Substitutions in a minibinder against a VapC family toxin

The target was a type II toxin-antitoxin system VapC family toxin from Rhodobacterales.

Target sequence: MIVVFDTSVLIFLFEKEANGPQDPETGEPLPLCYERVNHLVKELQDTKAKVIIPAPVLAELLLKAGDATQEWLQIIDKTSHITVAPFDMIAALEHSVRMRERGKLAGRDKRNAKFDEQIIAIAAVNRAEVIYSSDGDIKRGAGEGIRVVDLHDMDLPPEAKQGFLFPD

Starting minibinder sequence: QIDFENFTKEDFKSFFKELKNDFVSLYLKYLDNDDDDDDEEEEEFFDIADKYKIQAEEALEYYRKKFLQ

Modelled complex:
Amino acid sequence: MIVVFDTSVLIFLFEKEANGPQDPETGEPLPLCYERVNHLVKELQDTKAKVIIPAPVLAELLLKAGDATQEWLQIIDKTSHITVAPFDMIAALEHSVRMRERGKLAGRDKRNAKFDEQIIAIAAVNRAEVIYSSDGDIKRGAGEGIRVVDLHDMDLPPEAKQGFLFPD
Amino acid sequence: QIDFENFTKEDFKSFFKELKNDFVSLYLKYLDNDDDDDDEEEEEFFDIADKYKIQAEEALEYYRKKFLQ
Repeated sequence: MIVVFDTSVLIFLFEKEANGPQDPETGEPLPLCYERVNHLVKELQDTKAKVIIPAPVLAELLLKAGDATQEWLQIIDKTSHITVAPFDMIAALEHSVRMRERGKLAGRDKRNAKFDEQIIAIAAVNRAEVIYSSDGDIKRGAGEGIRVVDLHDMDLPPEAKQGFLFPD
Repeated sequence: QIDFENFTKEDFKSFFKELKNDFVSLYLKYLDNDDDDDDEEEEEFFDIADKYKIQAEEALEYYRKKFLQ
């Protein structure tokens, strides 16, 4: 199994106290995003799934890391089932075909689609089955071709579910 | 119609180098242009990109079968 993380999910591997996106069920920031993402990464490791970070996603992540850049790079480097995938010529060819299929766009919408479709093109050429993203634009761009899983659909570890005596 | 069946490793390397040389400048020009009044140039670019994607995919498939297991 091959999966892709975008920045909206990947950030929670490193940021314990970052605010989650708004939970559509409660209207409040989604709780325990760090725990959700770390649980997912452990499950993917246990099932020997390959996790791909698109190079544009890594660049965006490291801008957010600031002084923590070397620490975050070391974590990625030490995580054996995670690899960085480039935006190369094969991805650019895929991107071009995908942009044609999007139809006519202009201005900001075109710039936004170009960025989102780079991530999706890298996922497609690497034969990813899932993109983990809380970005609605990624979901729209991926369409039916690649499944997108949002943060709010990601499981908590069993221990984090214990708001009652018998979880789940 | 490109016949990849008898390509050597060097033939594939040359093919991908030429494909990259032809495509990258066109792609970067497309990527930098957010203007919606270049319909004819953009459609020509997409025609080229579609053609090159098919060629690249065929070449990679032959390369994998011939040199990778």

All structures and binding outcomes described here were predicted by computation rather than measured.

The first step made the binder substitution Y30->E. This helix 1 tyrosine lay against target M99 and K114 and had a backbone hydrogen bond with K114. The modelled interaction got much weaker, so the starting design remained the parent for further changes. No reliable complex was predicted, probably because a short, charged side chain could not replace a ring resting on methionine and the hydrocarbon stem of lysine.

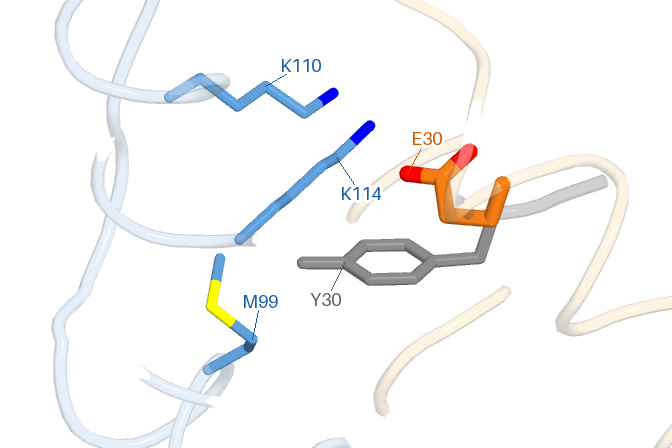
Binder Y30->E beside target M99, K110 and K114, with the old side chain gray, the new one orange and target residues blue. Each close-up shows one of several predicted models, with close polar atoms joined by dashes; the discussion ignores those that don't recur across predictions.

In K20->R/E42->L, the original lysine touched target M89 and the glutamate formed a salt bridge with target K110. The pair greatly weakened the modelled interaction and was dropped. The binder's placement became uncertain. Leucine could not keep the charge pairing, although the bulkier head of arginine may also have contributed.

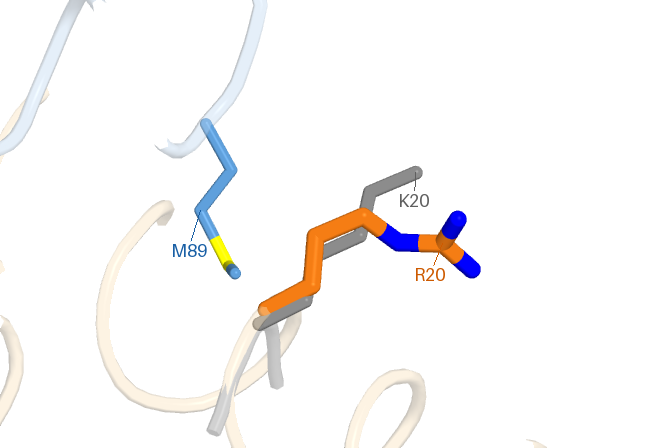
Binder K20->R beside target M89.

F16->T/D34->Y came next. F16 only grazed target M89, whereas loop residue D34 formed salt bridges with target R111 and K114 and a backbone hydrogen bond with target G107. The modelled interaction was far weaker than the parent's. No dependable binding mode emerged, which could reflect the missing loop charge, poorer support for the binder's fold without F16, or both.

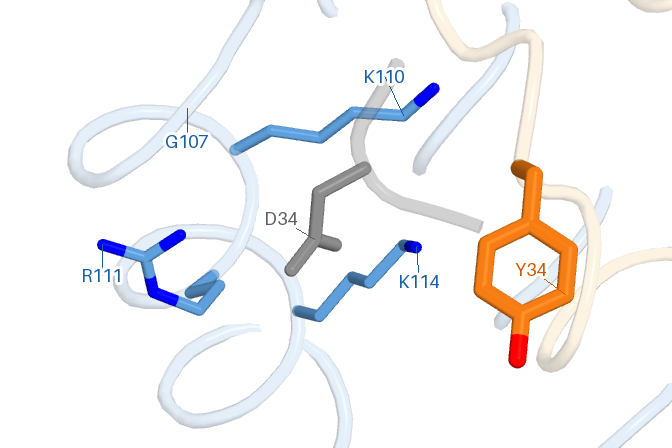
Binder D34->Y, overlaid on the parent's pose, with target G107, K110, R111 and K114.

F46->W enlarged a helix 2 ring that sat against target S96, M99 and R100. This alone made the modelled interaction much weaker. The variant could not be placed with confidence, suggesting that the site did not accommodate the larger indole.

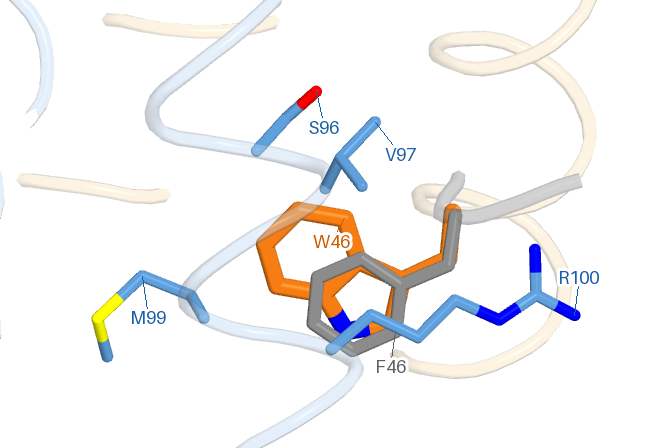
Binder F46->W among target S96, V97, M99 and R100.

F46->Y added a hydroxyl to the same ring, beside target S96, M99 and R100. Again the modelled interaction weakened sharply. Tyrosine still touched M99 and R100 but no longer S96, and binder N33 lost its backbone hydrogen bond with target K110. Together with the tryptophan result, this implied a close fit around phenylalanine, with little tolerance for added bulk or polarity.

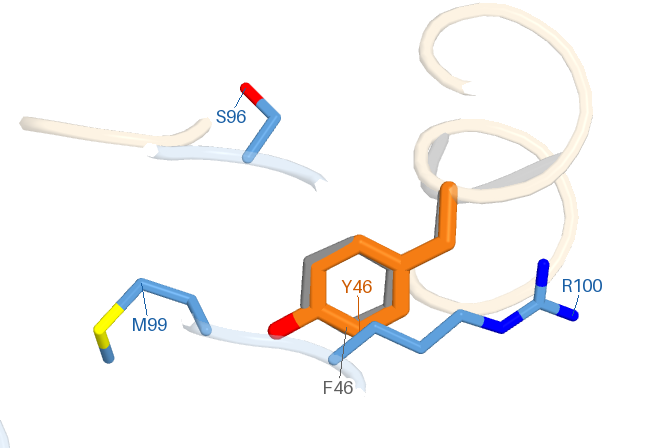
Binder F46->Y with target S96, M99 and R100.

Y30->Q/E42->K replaced the ring on target M99 and K114 and the acid paired with target K110. A much weaker modelled interaction resulted, with no trustworthy structure of the complex. Glutamine lacked an aromatic face and the new lysine might have been repelled by K110, but the two effects were not separated.

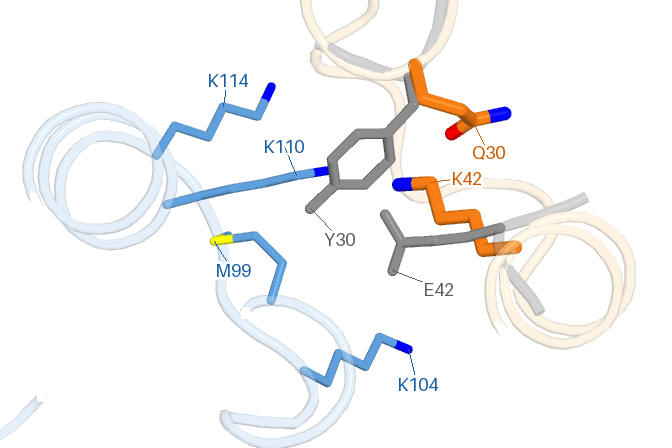
Binder Y30->Q/E42->K with target M99, K104, K110 and K114.

D34->V changed the loop aspartate that engaged target G107, R111 and K114. The modelled interaction got weaker. Valine still rested against R111, but the salt bridges and the backbone bond to G107 disappeared, as did the bond from binder N33 to target K110. Nonpolar contact apparently could not stand in for a negative charge at this basic patch.

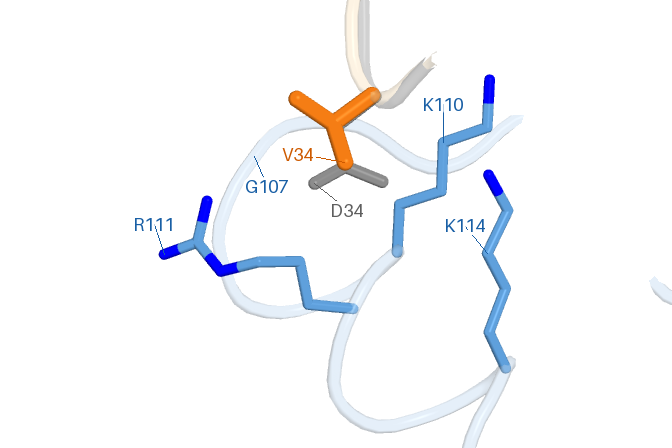
Binder D34->V with target G107, K110, R111 and K114.

The next step combined F23->L/L31->F/D34->R/E43->H. In the parent, F23 covered target A92 and L93, L31 touched target K114, D34 paired with target R111 and K114, and E43 paired with target R100. The combination left the modelled interaction far weaker, and the binding geometry was unresolved. Removing acids and placing arginine among positive charges was a plausible cause, though no single substitution could be blamed.

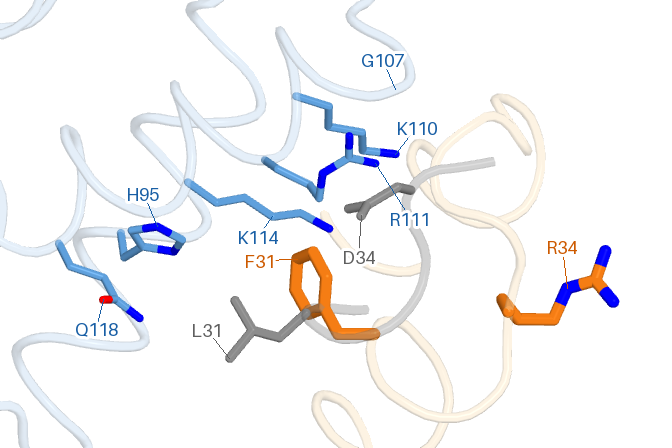
Binder L31->F/D34->R, overlaid on the parent's pose, with target H95, G107, K110, R111, K114 and Q118.

Y30->W exchanged the tyrosine on target M99 and K114 for a larger aromatic residue. The modelled interaction got stronger, and this variant became the parent. Tryptophan kept those contacts, including the backbone hydrogen bond, and also reached target H95, although binder N33 lost its bond to target K110. The broader ring probably covered more of the surface, consistent with the opposite result for glutamate here.

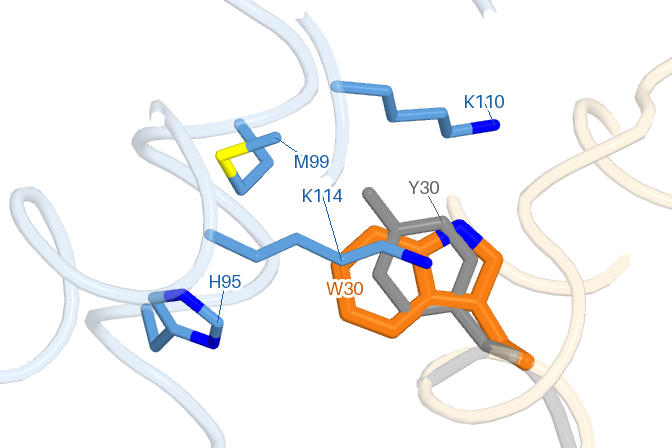
Binder Y30->W with target H95, M99, K110 and K114.

On this parent, F23->G/E43->D altered the ring over target A92 and L93 and the glutamate paired with target R100. The modelled interaction became much weaker, and no convincing complex was obtained. Glycine removed the side chain and tends to destabilize helices, making it the likelier cause, but the shorter aspartate may also have fallen short of R100.

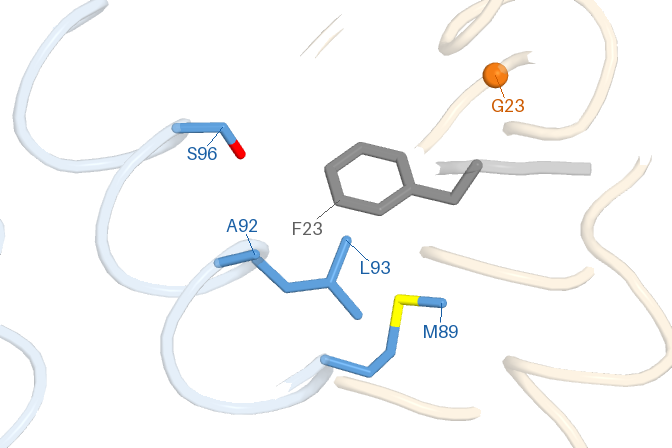
Binder F23->G with target M89, A92, L93 and S96.

F45->N put a small amide in place of a helix 2 ring that touched target S96. There was a large weakening of the modelled interaction, and the binder had no well-defined position. The modest target contact did not readily explain so large an effect, so F45 may also have helped hold the binder's helices together.

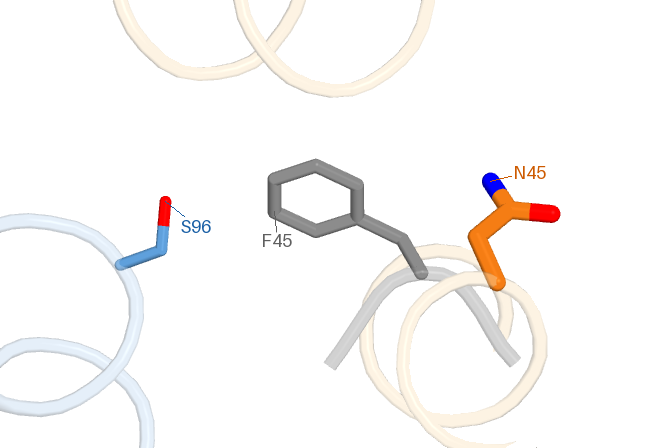
Binder F45->N, overlaid on the parent's pose, with target S96.

V24->M/A56->V enlarged two nonpolar residues. V24 had no persistent target contact, and A56 only brushed target I90 and L93. Together they strengthened the modelled interaction, and both were carried forward with W30. Methionine reached target M89 and A92 and valine settled against L93. Elsewhere, binder D34 lost its salt bridge with target R111, while binder E57 no longer lay near the like-charged target E94. Added hydrophobic contact probably drove the gain, though each substitution's share was unknown.

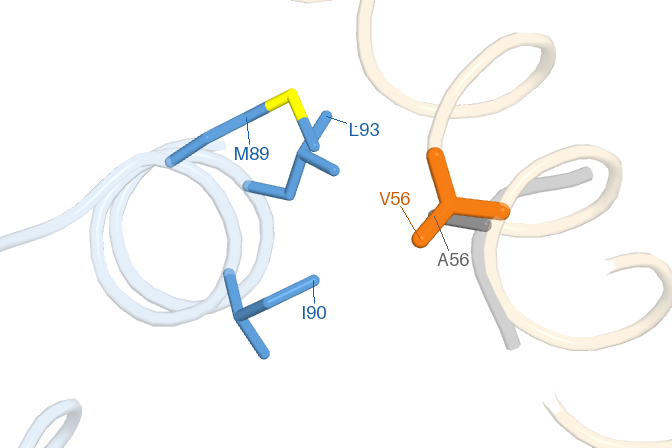
Binder A56->V with target M89, I90 and L93.

L19->P/F23->H/D34->F/E42->P spanned both helices and the loop. L19 had touched target M89, F23 target A92 and L93, D34 target R111 and K114, and E42 target K110. Relative to the parent, the modelled interaction was much weaker, and no contacts could be reliably assigned. Prolines could have disrupted both helices, compounding the loss of acids and of a nonpolar ring at position 23.

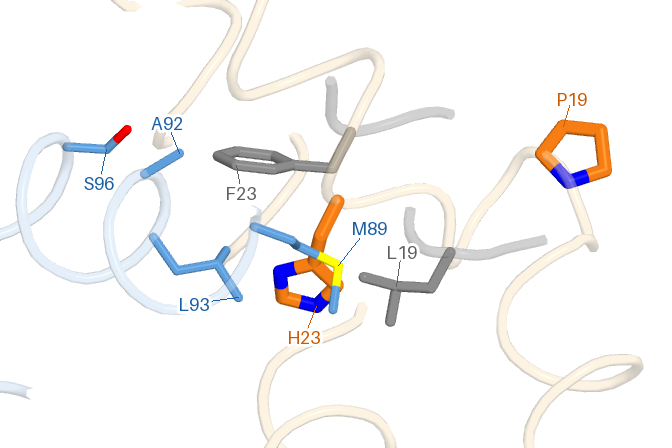
Binder L19->P/F23->H, overlaid on the parent's pose, with target M89, A92, L93 and S96.

L19->R/V56->A changed the leucine on target M89 and returned the valine on target L93 to alanine. This step gave a weaker modelled interaction and was not retained. Arginine still contacted M89, but alanine made only glancing contact with target I90 and L93. The result fitted a benefit from valine, although a charge beside the nonpolar M89 could also have been costly.

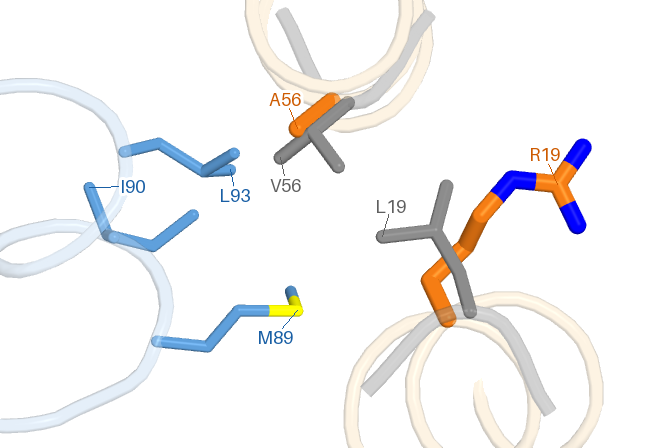
Binder L19->R/V56->A with target M89, I90 and L93.

Y27->F/L31->F/D36->P/D50->E followed. Y27 lay against target F87, A92 and H95 and hydrogen-bonded to H95, while L31 had a backbone hydrogen bond with target K114. D36 touched target A106, and D50 paired with target R100. The modelled interaction grew stronger, and all four substitutions entered the parent.

F27 kept the ring contacts without the hydrogen bond, and F31 kept its backbone bond while adding contact with target H95, K114 and Q118. P36 scarcely reached A106, E50 preserved the salt bridge, and binder D34 regained its pairing with target R111. The new surface covered by F31 was a plausible source of the gain, but was not tested alone. Its presence here suggested that the earlier variant containing F31 had suffered from its other substitutions.

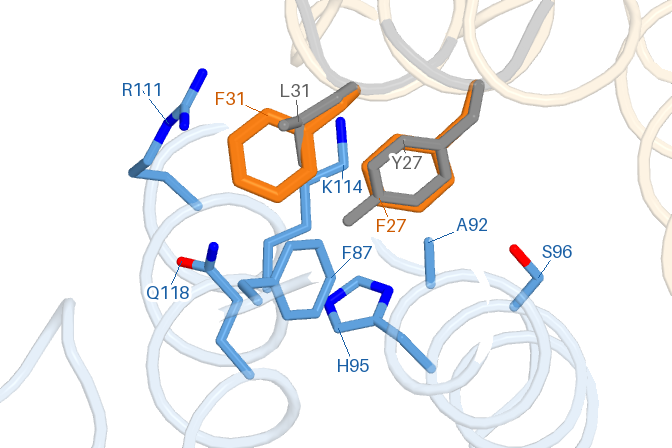
Binder Y27->F/L31->F with target F87, A92, H95, S96, R111, K114 and Q118.

F27->L placed a branched aliphatic side chain where the ring met target F87, A92 and H95. It weakened the modelled interaction. Leucine only skimmed target F87, A92 and S96. Binder L19 also lost contact with target M89, M24 with target A92, and N33 with target K114. Hydrophobicity alone thus seemed insufficient, and the ring probably helped seat helix 1.

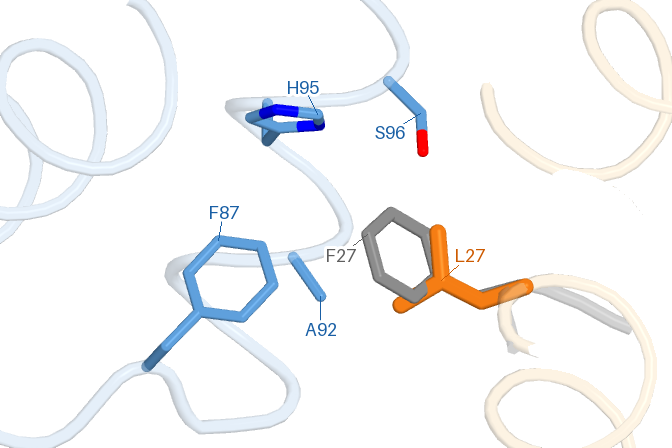
Binder F27->L with target F87, A92, H95 and S96.

L19->I/E42->S altered the leucine against target M89 and the glutamate paired with target K110. The modelled interaction came out weaker, leaving the parent unchanged. Isoleucine maintained the M89 contact, whereas serine had no lasting partner. New contacts from binder D39 to target K104 and from binder V56 to target M89 did not compensate. The lost salt bridge was the likelier explanation, though an effect of isoleucine was not excluded.

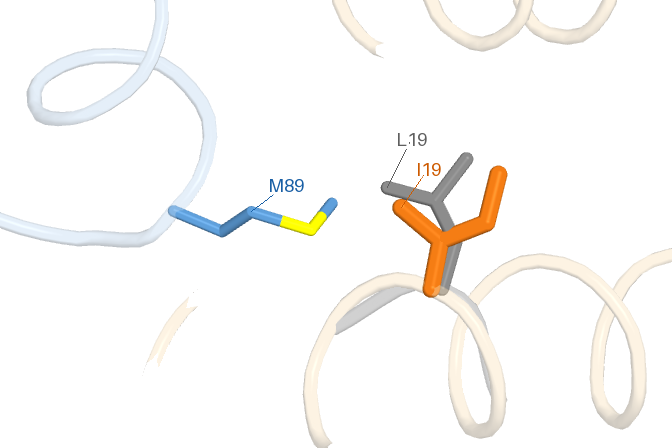
Binder L19->I beside target M89.

F23->M/F27->M replaced the ring on target A92 and L93 and the ring on target F87, A92 and H95. The modelled interaction got far weaker. M23 kept its partners and added target M89, while M27 lost H95. Binder M24 came away from M89 and A92, and binder W30 traded packing against H95 for a hydrogen bond to it. Binder F31 and P36 gained contact with target F87 and G107, respectively. The rearrangement suggested that flexible chains positioned helix 1 less well than rigid rings.

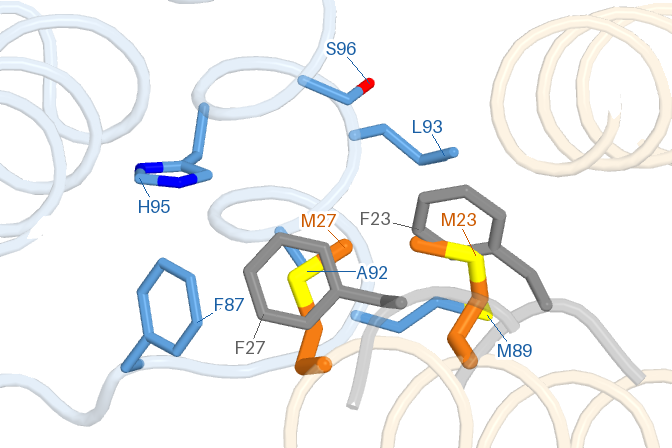
Binder F23->M/F27->M with target F87, M89, A92, L93, H95 and S96.

The best design overall carried V24->M/Y27->F/Y30->W/L31->F/D36->P/D50->E/A56->V. Its modelled interaction was far stronger than that of the starting design, and its interface was predicted with confidence.

Final minibinder sequence: QIDFENFTKEDFKSFFKELKNDFMSLFLKWFDNDDPDDDEEEEEFFDIAEKYKIQVEEALEYYRKKFLQ

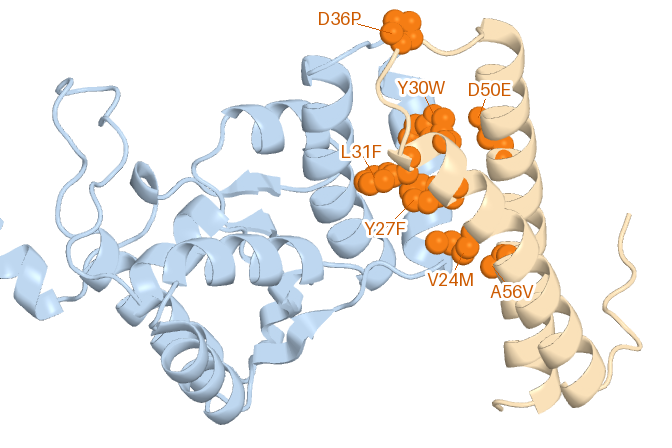
The whole final complex, with the target pale blue, the binder pale orange and side chains that differ from the start shown as orange spheres.

The predictions favored a binder that covered the target surface from F87 to M99 with well-fitted nonpolar side chains. The clearest preferences, from single substitutions in the binder, were for tryptophan at 30, phenylalanine over leucine at 27, phenylalanine over asparagine at 45, and phenylalanine over either larger aromatic at 46. Binder L19, F23, M24, F31 and V56 extended this nonpolar face, although their support came only from combined substitutions.

Around that face, the predictions favored acidic binder residues opposite the target's basic ones, most clearly D34 against target R111 and K114 and probably E42 against target K110. Binder D39 paired with target K104, and binder E43, D47 and E50 with target R100, but their individual value was not established. The changes to avoid were replacing interface rings with small, polar or flexible side chains, enlarging F46, neutralizing or reversing the salt-bridging acids, and probably placing glycine or proline within the helices.